The target is a cohesin domain-containing protein from Geobacter pickeringii.

Target sequence, possibly one domain of the protein: MLGWAALALGACGGGGGNGTPAAPAQAPPTSQAPSGPAVELAALSGSAYVLAGHALKNVGGMQVDIAYDPAKLANPRVTQGAMVTGGAFVVNTNLAGEVRIALVTSPPLAGDGTLATLSFDQAAGTTGGIMSVAVSVYDQNGAVLPISIIPPTP

Starting sequence of the 69-residue minibinder: MKLEDNVRYLVRFETGGGEKEFIVTADDERDLIFFSVIDEDGNPRRVAAISVETFMDVFNFDKDVERLD

The predicted pose of the binder on its target:
Amino acid sequence: MLGWAALALGACGGGGGNGTPAAPAQAPPTSQAPSGPAVELAALSGSAYVLAGHALKNVGGMQVDIAYDPAKLANPRVTQGAMVTGGAFVVNTNLAGEVRIALVTSPPLAGDGTLATLSFDQAAGTTGGIMSVAVSVYDQNGAVLPISIIPPTP
Amino acid sequence: MKLEDNVRYLVRFETGGGEKEFIVTADDERDLIFFSVIDEDGNPRRVAAISVETFMDVFNFDKDVERLD
Repeated sequence: MLGWAALALGACGGGGGNGTPAAPAQAPPTSQAPSGPAVELAALSGSAYVLAGHALKNVGGMQVDIAYDPAKLANPRVTQGAMVTGGAFVVNTNLAGEVRIALVTSPPLAGDGTLATLSFDQAAGTTGGIMSVAVSVYDQNGAVLPISIIPPTP
Repeated sequence: MKLEDNVRYLVRFETGGGEKEFIVTADDERDLIFFSVIDEDGNPRRVAAISVETFMDVFNFDKDVERLD
């Protein structure tokens, strides 16, 4: 039984753009309350997004691959988030339809915070356009760390 | 471009807090790039890893990476 949605309720504040009741232990498809380490891509407004870390622990390296529909979103702009203070933050947006982010941190990331902000130009008459979010996380020794991924809600 | 296995390279970044430097090494068996910093005793200490594919895709090898060995 590998149905880990690993979604966690944020600390006592629970909720900002995520506004969802407490999640059960199962992998509820609409729950946005992670209880373990997670990375979320949250829609802010229009075509702006926040890549957020939740309950991160021992994260030395992180790779993020965001696929988007280039018919809906264009001209990605990525800004390093405040949580990433002691490391390298590198972005590749050269391939239309893909945003690739790598970060390397010392000391390791721990806790909650903003990893990056993203904005796009939204094609007229369209909404959304994020197609997938993939994240891989490593500790200082190259061990893969378990991580839950919370995609943006429509 | 390809990093040679177990050869040390210097990687530099501009960050919001100034320039950061890491020593990187490739591990071909694990398909990883390891990042190290020099600790307060002067010894390298590993702090991070990412995949070789991601490293090569996002880093400008000719500008961001300098061979030390």

All structures and binding changes described here are a computational model's predictions, not measurements.

## Round 1: Thr15Asn

The complex with the binder bearing Thr15Asn is predicted to be about as tight as with the starting sequence. In a binder loop, Thr15 only grazes the target's Gly87, whereas asparagine hydrogen-bonds to its backbone. The binder's Ile50 also loses contact with target Gln63. An exposed hydrogen bond may gain little because it replaces one with water. The starting sequence remains the parent sequence.

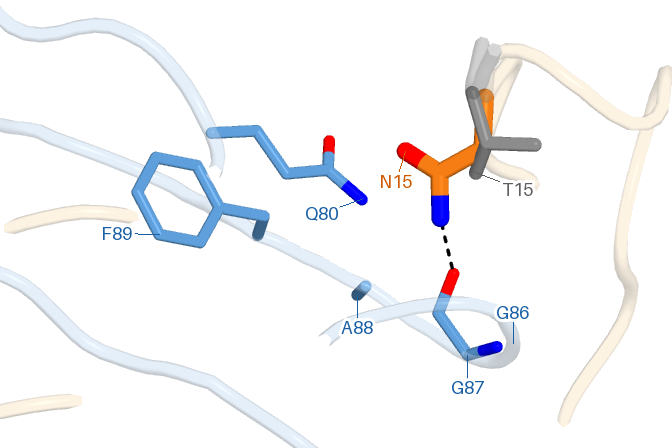
Thr15Asn near target Gly86, Gly87 and Ala88, with the old side chain in gray, the new one in orange and target residues in blue. In every panel, a dashed line is a polar contact in that particular model; the text goes by what most predictions agree on, which may be fewer bonds.

## Round 2: Phe22Tyr

Phe22Tyr, placed in the parent sequence, seems inconsequential for predicted binding. Phe22, on the binder's second strand, rests against target Gly87 and Val104. Tyrosine keeps Val104 and trades Gly87 for Ala88, while binder Ile50 again leaves Gln63. The ring appears to do much the same job with or without a hydroxyl, and Phe22 stays.

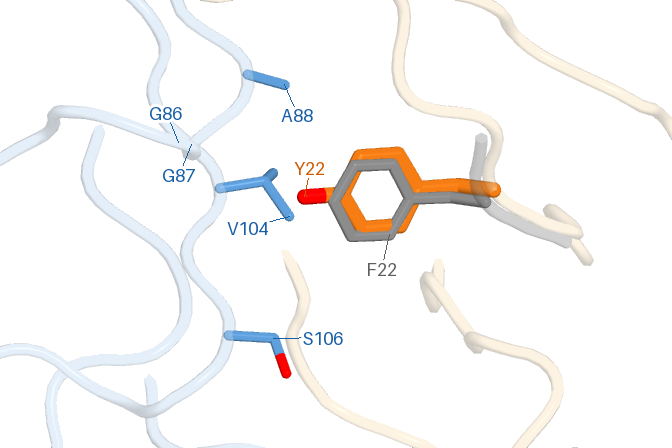
Phe22Tyr beside target Gly87, Ala88 and Val104.

## Round 3: Phe34Leu and Phe59His

Should the binder carry Phe34Leu and Phe59His, its affinity is expected to hold steady. On the third strand, Phe34 lies against target Asn141 and Gly142, while the smaller leucine just brushes Asn141. In a binder loop, Phe59 touches target Val90, but the more polar histidine finds no lasting partner.

Elsewhere, binder Lys20 hydrogen-bonds to the backbone of target Ser106, binder Ala48 forms a backbone-to-backbone hydrogen bond with target Gln140, and binder Ile50 moves from Gln63 to Val104. Gains and losses may cancel, and neither substitution is kept.

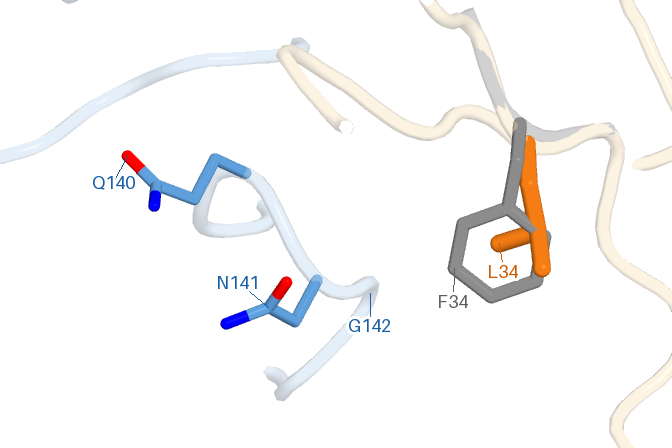
Phe34Leu beside target Gln140, Asn141 and Gly142.

## Round 4: Asp57Val

With Asp57Val, the modelled complex is likely tighter than with the parent sequence. Asp57, in the binder's helix, forms a salt bridge with target Arg100 and hydrogen-bonds to target Asn92 through both side chain and backbone. Valine gives up the side-chain bonds but keeps the backbone one and still leans on Arg100. Binder Lys20 gains a hydrogen bond to the backbone of target Gly86, and Ile50 leaves Gln63.

Losing a salt bridge need not be costly. Valine may suit the nonpolar stem of arginine while avoiding the price of stripping water from a carboxylate. Asp57Val joins the parent sequence.

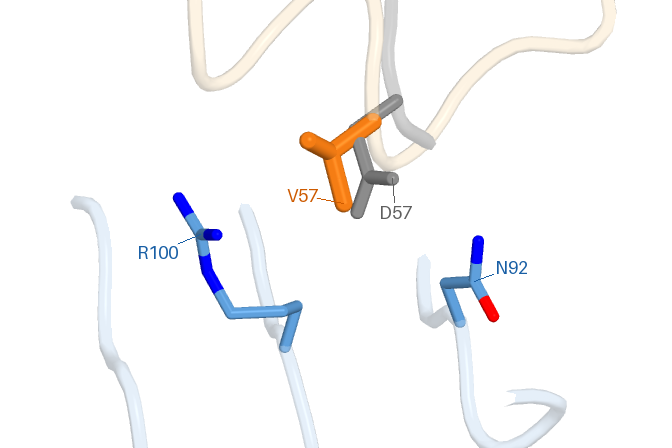
Asp57Val with target Asn92 and Arg100.

## Round 5: Ser51Asn

Ser51Asn appears unfavorable to predicted binding. Ser51, on the fourth strand, hydrogen-bonds to target Gln63 through its backbone and its hydroxyl, and asparagine retains only the backbone bond. Binder Phe13 also loses target Val90, and binder Arg30 loses its bond to the backbone of target Asn141. The longer amide probably cannot match the hydroxyl's geometry, so serine stays.

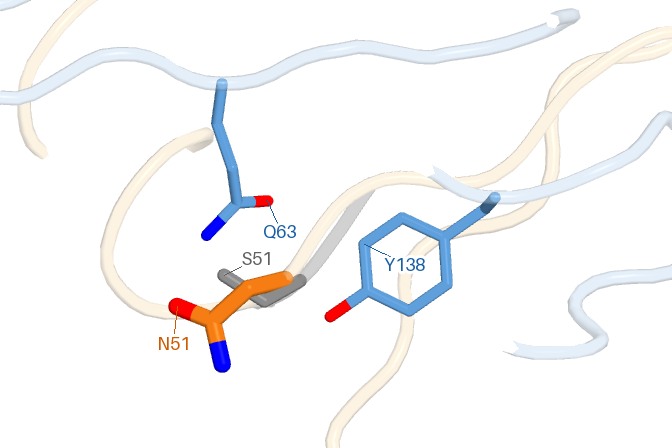
Ser51Asn with target Gln63 and Tyr138.

## Round 6: Val47Ile

If the binder carries Val47Ile, its computed affinity stays about level. Both side chains sit against target Ser106 from the fourth strand. Binder Phe22 shifts from target Val104 to Gly87, Arg30 settles against target Gly142, and Lys20 loses its bond to Gly86. Isoleucine preserves valine's branched, nonpolar character, and the extra carbon seems to add nothing. The parent sequence is unchanged.

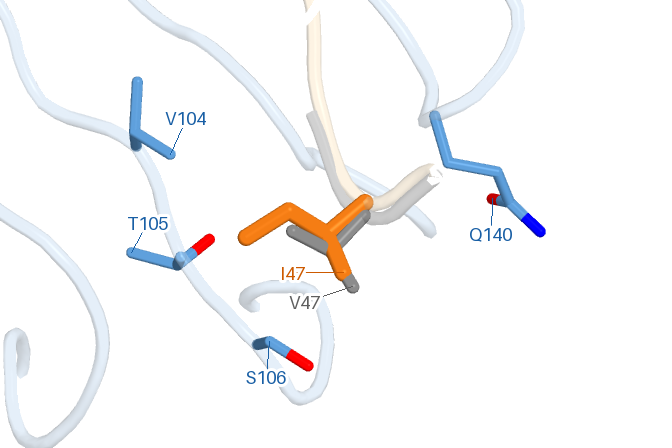
Val47Ile near target Val104, Thr105, Ser106 and Gln140.

## Round 7: Lys20Met

The complex bearing Lys20Met is predicted to be no different in strength from the parent sequence's. Lys20, on the second strand, touches target Gly86 and hydrogen-bonds to its backbone. Methionine has no amine to donate that bond and lies against Gly87 instead. This suggests that the lysine's bond is dispensable, and so is unlikely to explain the gain in round 4. Lys20 is retained.

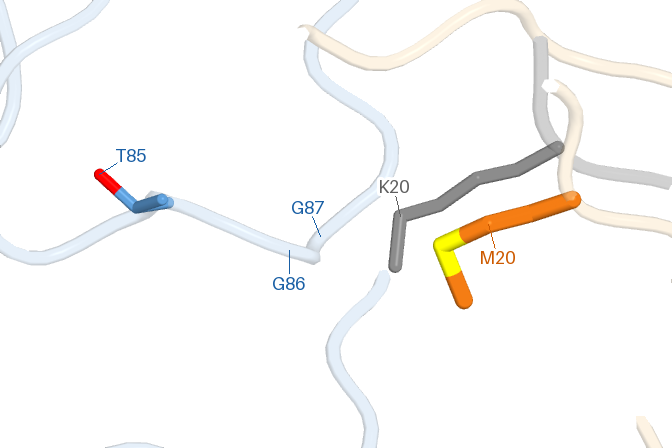
Lys20Met beside target Thr85, Gly86 and Gly87.

## Round 8: Val47Gln

In the model, Val47Gln works against binding. Glutamine still meets target Ser106, as valine does, but the surroundings shift. Binder Val57 loses target Arg100 and Val58 gains target Val91, while Phe22 moves from Val104 to Gly87 and Lys20 switches its backbone partner from Gly86 to Gly87.

Since isoleucine is tolerated here, the position may prefer a nonpolar, beta-branched residue, a type well suited to strands. Valine stays.

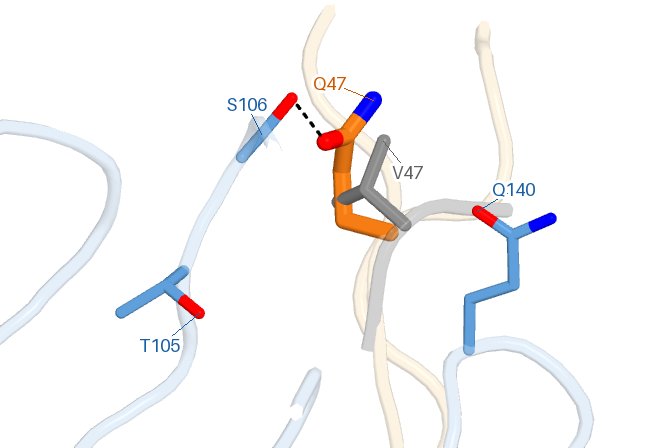
Val47Gln near target Thr105, Ser106 and Gln140.

## Round 9: Ala49Val

Should the binder carry Ala49Val, its affinity is predicted to fall. Ala49, on the fourth strand, lightly touches target Gly61, Tyr138, Asp139 and Gly142. Valine presses more firmly on Tyr138 and Gly142, but the neighboring binder Ile50 comes away from Gly61. The added bulk may prop the strand off the target, so closer contact at one residue need not mean a better fit. Alanine is kept.

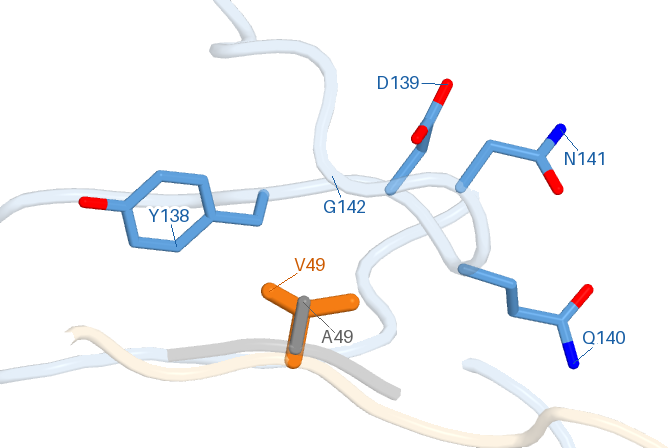
Ala49Val beside the target stretch from Tyr138 to Gly142.

## Round 10: Phe34Leu and Ala48Gly

The binder bearing Phe34Leu and Ala48Gly is predicted to form a tighter complex than the parent sequence. Leucine only skims target Asn141 and Gly142, where Phe34 makes fuller contact. Ala48 rests on target Gly60 and Val104, while glycine gives up these contacts and bonds backbone to backbone with target Gln140.

Around them, binder Arg45 gains a hydrogen bond to target Ser106, Arg30 meets Gly142, and Phe22 moves from Val104 to Gly87. Binder Lys20 loses its bond to Gly86, and Ile50 leaves Gly61.

Smaller side chains may let the binder settle closer to the target's Gln140 loop. Neither substitution is tested alone, however, and the Gln140 bond also appears in round 3 without a net gain. Both are carried forward.

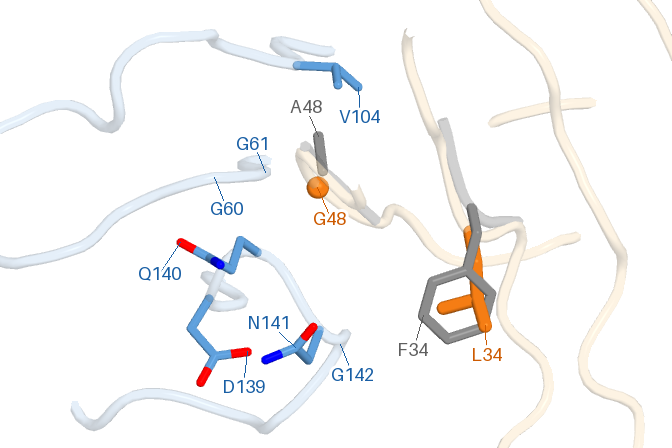
Ala48Gly and Phe34Leu with target Gly60, Val104, Gln140, Asn141 and Gly142.

## Round 11: Phe22Tyr

Placed in the updated parent sequence, Phe22Tyr seems to make no difference to computed binding. Phe22 now lies against target Gly87 and Ala88. Tyrosine keeps Ala88 and hydrogen-bonds to its backbone but loses Gly87. As in round 1, a new bond to this stretch of target backbone brings no evident benefit, and phenylalanine stays.

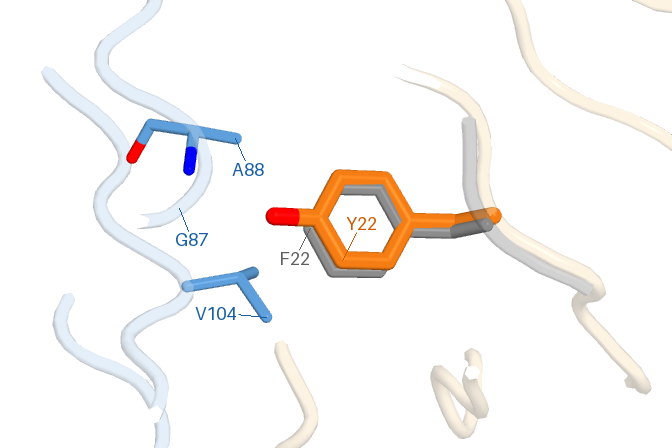
Phe22Tyr with target Gly87, Ala88 and Val104.

## Round 12: Gly48His

If the binder carries Gly48His, its predicted affinity falls sharply. Gly48 hydrogen-bonds to the backbone of target Gln140, but with histidine the model cannot place the binder reliably, so there are no new contacts to interpret. Even alanine here reaches target Gly60 and Val104, and an imidazole ring probably has no room. Glycine remains.

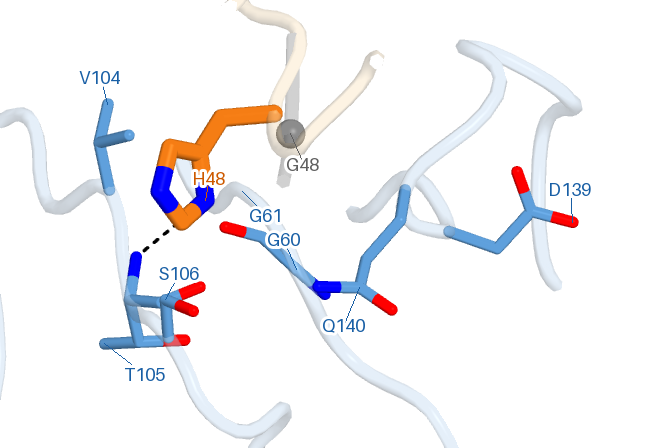
Gly48His among target Gly60, Gly61, Val104 and Gln140.

## Round 13: Phe13Tyr

With Phe13Tyr, the modelled complex is likely about as tight as before. Phe13, on the first strand, covers target Ala88 and Val90. Tyrosine keeps these contacts, adds Phe89 and hydrogen-bonds to its backbone. The hydroxyl may only recover what it loses on leaving water, and the substitution is not adopted.

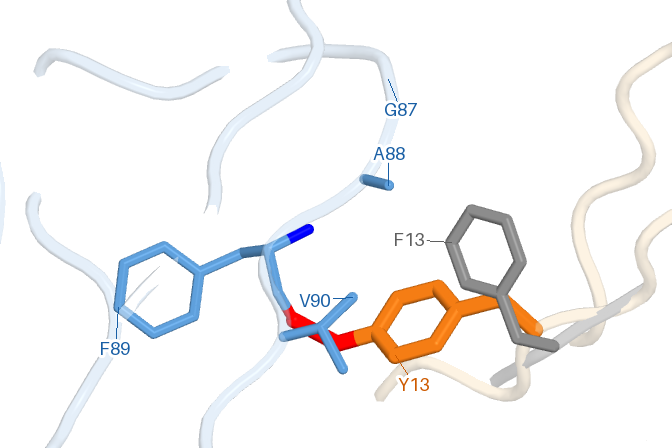
Phe13Tyr beside target Ala88, Phe89 and Val90.

## Round 14: Phe13Val

Phe13Val appears favorable to predicted binding. Valine keeps the contact with target Ala88 but no longer reaches Val90, so the contacts alone do not explain the gain. Perhaps either aromatic ring slightly crowds this spot, or the beta-branched valine better suits the binder's strand. Phe13Val enters the parent sequence.

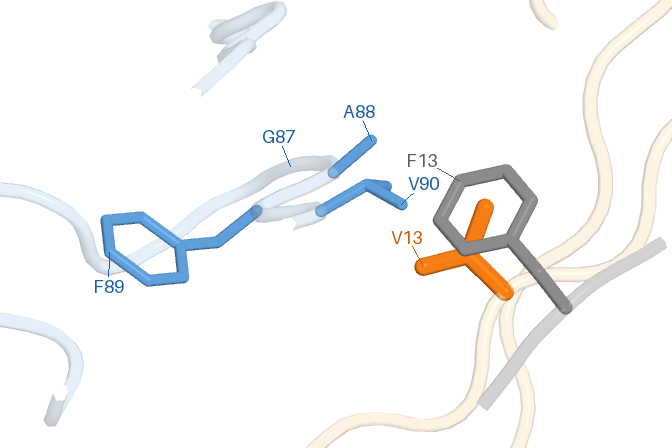
Phe13Val beside target Ala88, Phe89 and Val90.

## Round 15: Glu53Gln

Should the binder carry Glu53Gln, its affinity is expected to stay much the same. Glu53, in the helix, forms a salt bridge with target Arg100, which the similarly sized but neutral glutamine only grazes. The charge pair seems to contribute little, perhaps because water competes for it. Glu53 stays.

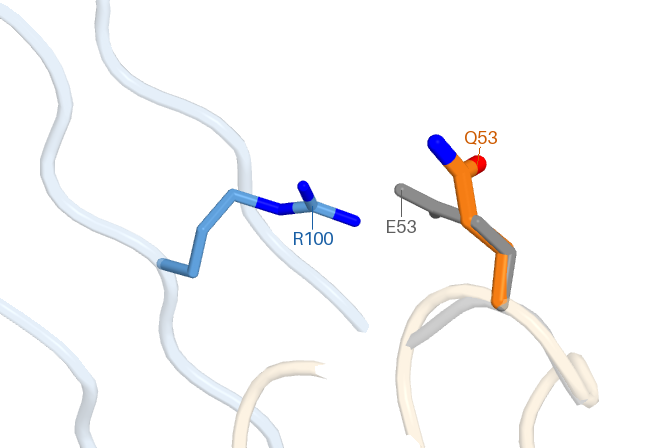
Glu53Gln next to target Arg100.

## Round 16: Lys20Asn

The complex bearing Lys20Asn is predicted to match that of the parent sequence. Lys20 now rests against target Gly87, and asparagine hydrogen-bonds to that residue's backbone instead. With methionine also tolerated earlier, this position looks indifferent to charge and polarity. Lysine is kept.

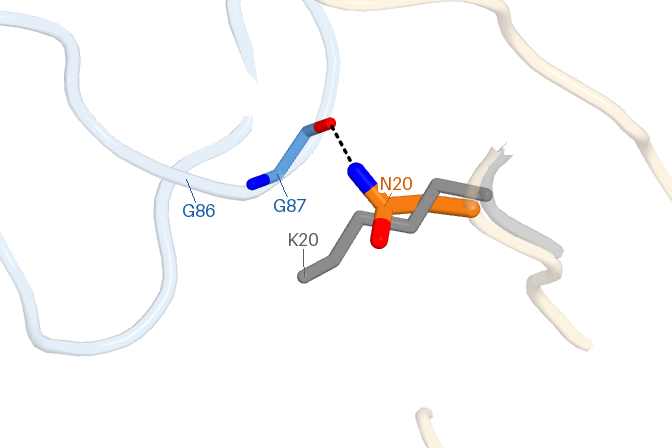
Lys20Asn beside target Gly86 and Gly87.

## Round 17: Leu32Met and Glu53Lys

Together, Leu32Met and Glu53Lys seem unfavorable to modelled binding. Leu32, on the third strand, contacts target Tyr138 and Gly142, while methionine keeps only Tyr138. Lysine at 53 loses the salt bridge with Arg100 and finds no stable replacement. Binder Arg46 gains target Asn141, and Ile50 loses target Ala102.

Round 15 suggests that losing the salt bridge is not enough to explain the drop. Repulsion between lysine and Arg100, a poorer fit of methionine, or both could be responsible. Neither substitution is kept.

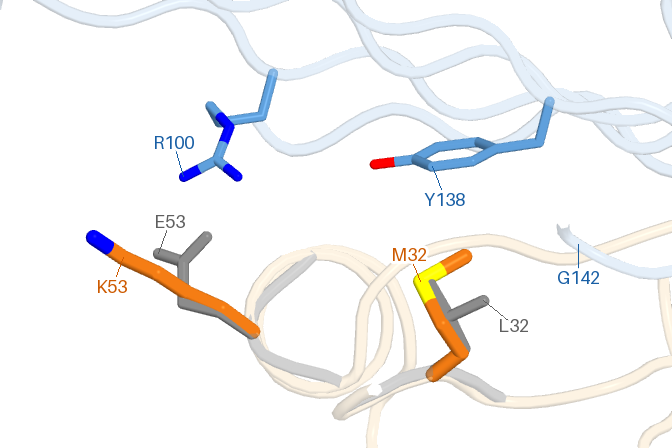
Leu32Met and Glu53Lys with target Arg100, Tyr138 and Gly142.

## Round 18: Phe59Tyr

If the binder carries Phe59Tyr, its computed affinity drops. Either ring touches target Val90 from the binder's loop, so the contacts offer no clear reason. The hydroxyl may be awkward to accommodate, although polar histidine causes no net loss when paired with Phe34Leu in round 3. Phenylalanine stays.

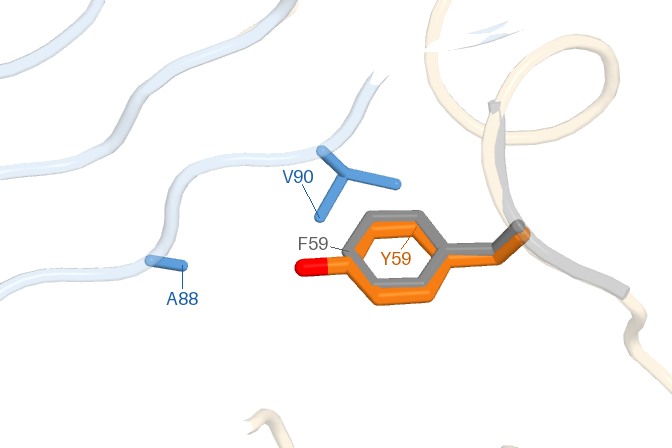
Phe59Tyr with target Ala88 and Val90.

## What the target wants from a binder

The best design is the parent sequence from round 14, carrying Phe13Val, Phe34Leu, Ala48Gly and Asp57Val. It has a confidently modelled interface and is predicted to bind far better than the starting design.

Final sequence: MKLEDNVRYLVRVETGGGEKEFIVTADDERDLILFSVIDEDGNPRRVGAISVETFMVVFNFDKDVERLD

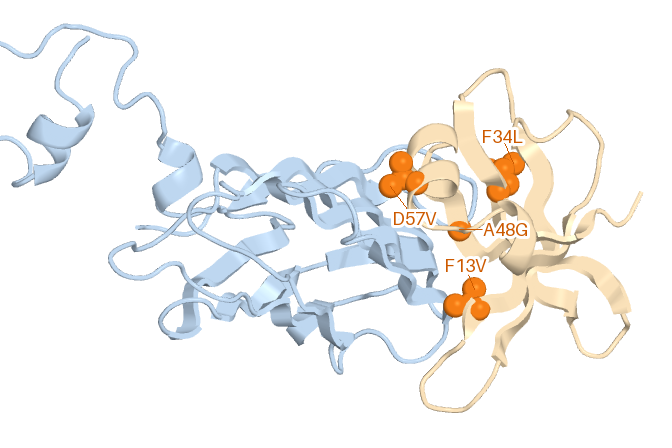
The final complex, with the target in pale blue, the binder in pale orange and the side chains that differ from the start as orange spheres.

The predictions favor a close fit with small side chains along the binder's fourth strand: glycine at 48 bonding to the backbone of target Gln140, alanine at 49, and serine at 51 bonding to target Gln63. Position 47, against target Ser106, suits valine or isoleucine. Leucine at 34 is favored in combination with Gly48.

Nonpolar residues cover the target's strands. Valine is preferred to an aromatic at 13, beside target Ala88, and to aspartate at 57, beside Asn92 and Arg100. Phenylalanine at 59 meets Val90, and either phenylalanine or tyrosine serves at 22. Binder Phe35, Ile50 and Val58 contact target Val104, Ala102 and Val90, while Arg30, Arg45 and Thr54 supply hydrogen bonds, though none of these positions is varied.

The predictions argue most strongly against histidine at 48, and also against valine at 49, asparagine at 51, glutamine at 47, tyrosine at 59, and Met32 paired with Lys53. New hydrogen bonds to the target backbone from Gly87 to Phe89 bring no computed gain, and the Glu53 salt bridge appears optional. Every predicted improvement comes with smaller or less polar side chains, suggesting that fit matters more here than added contact.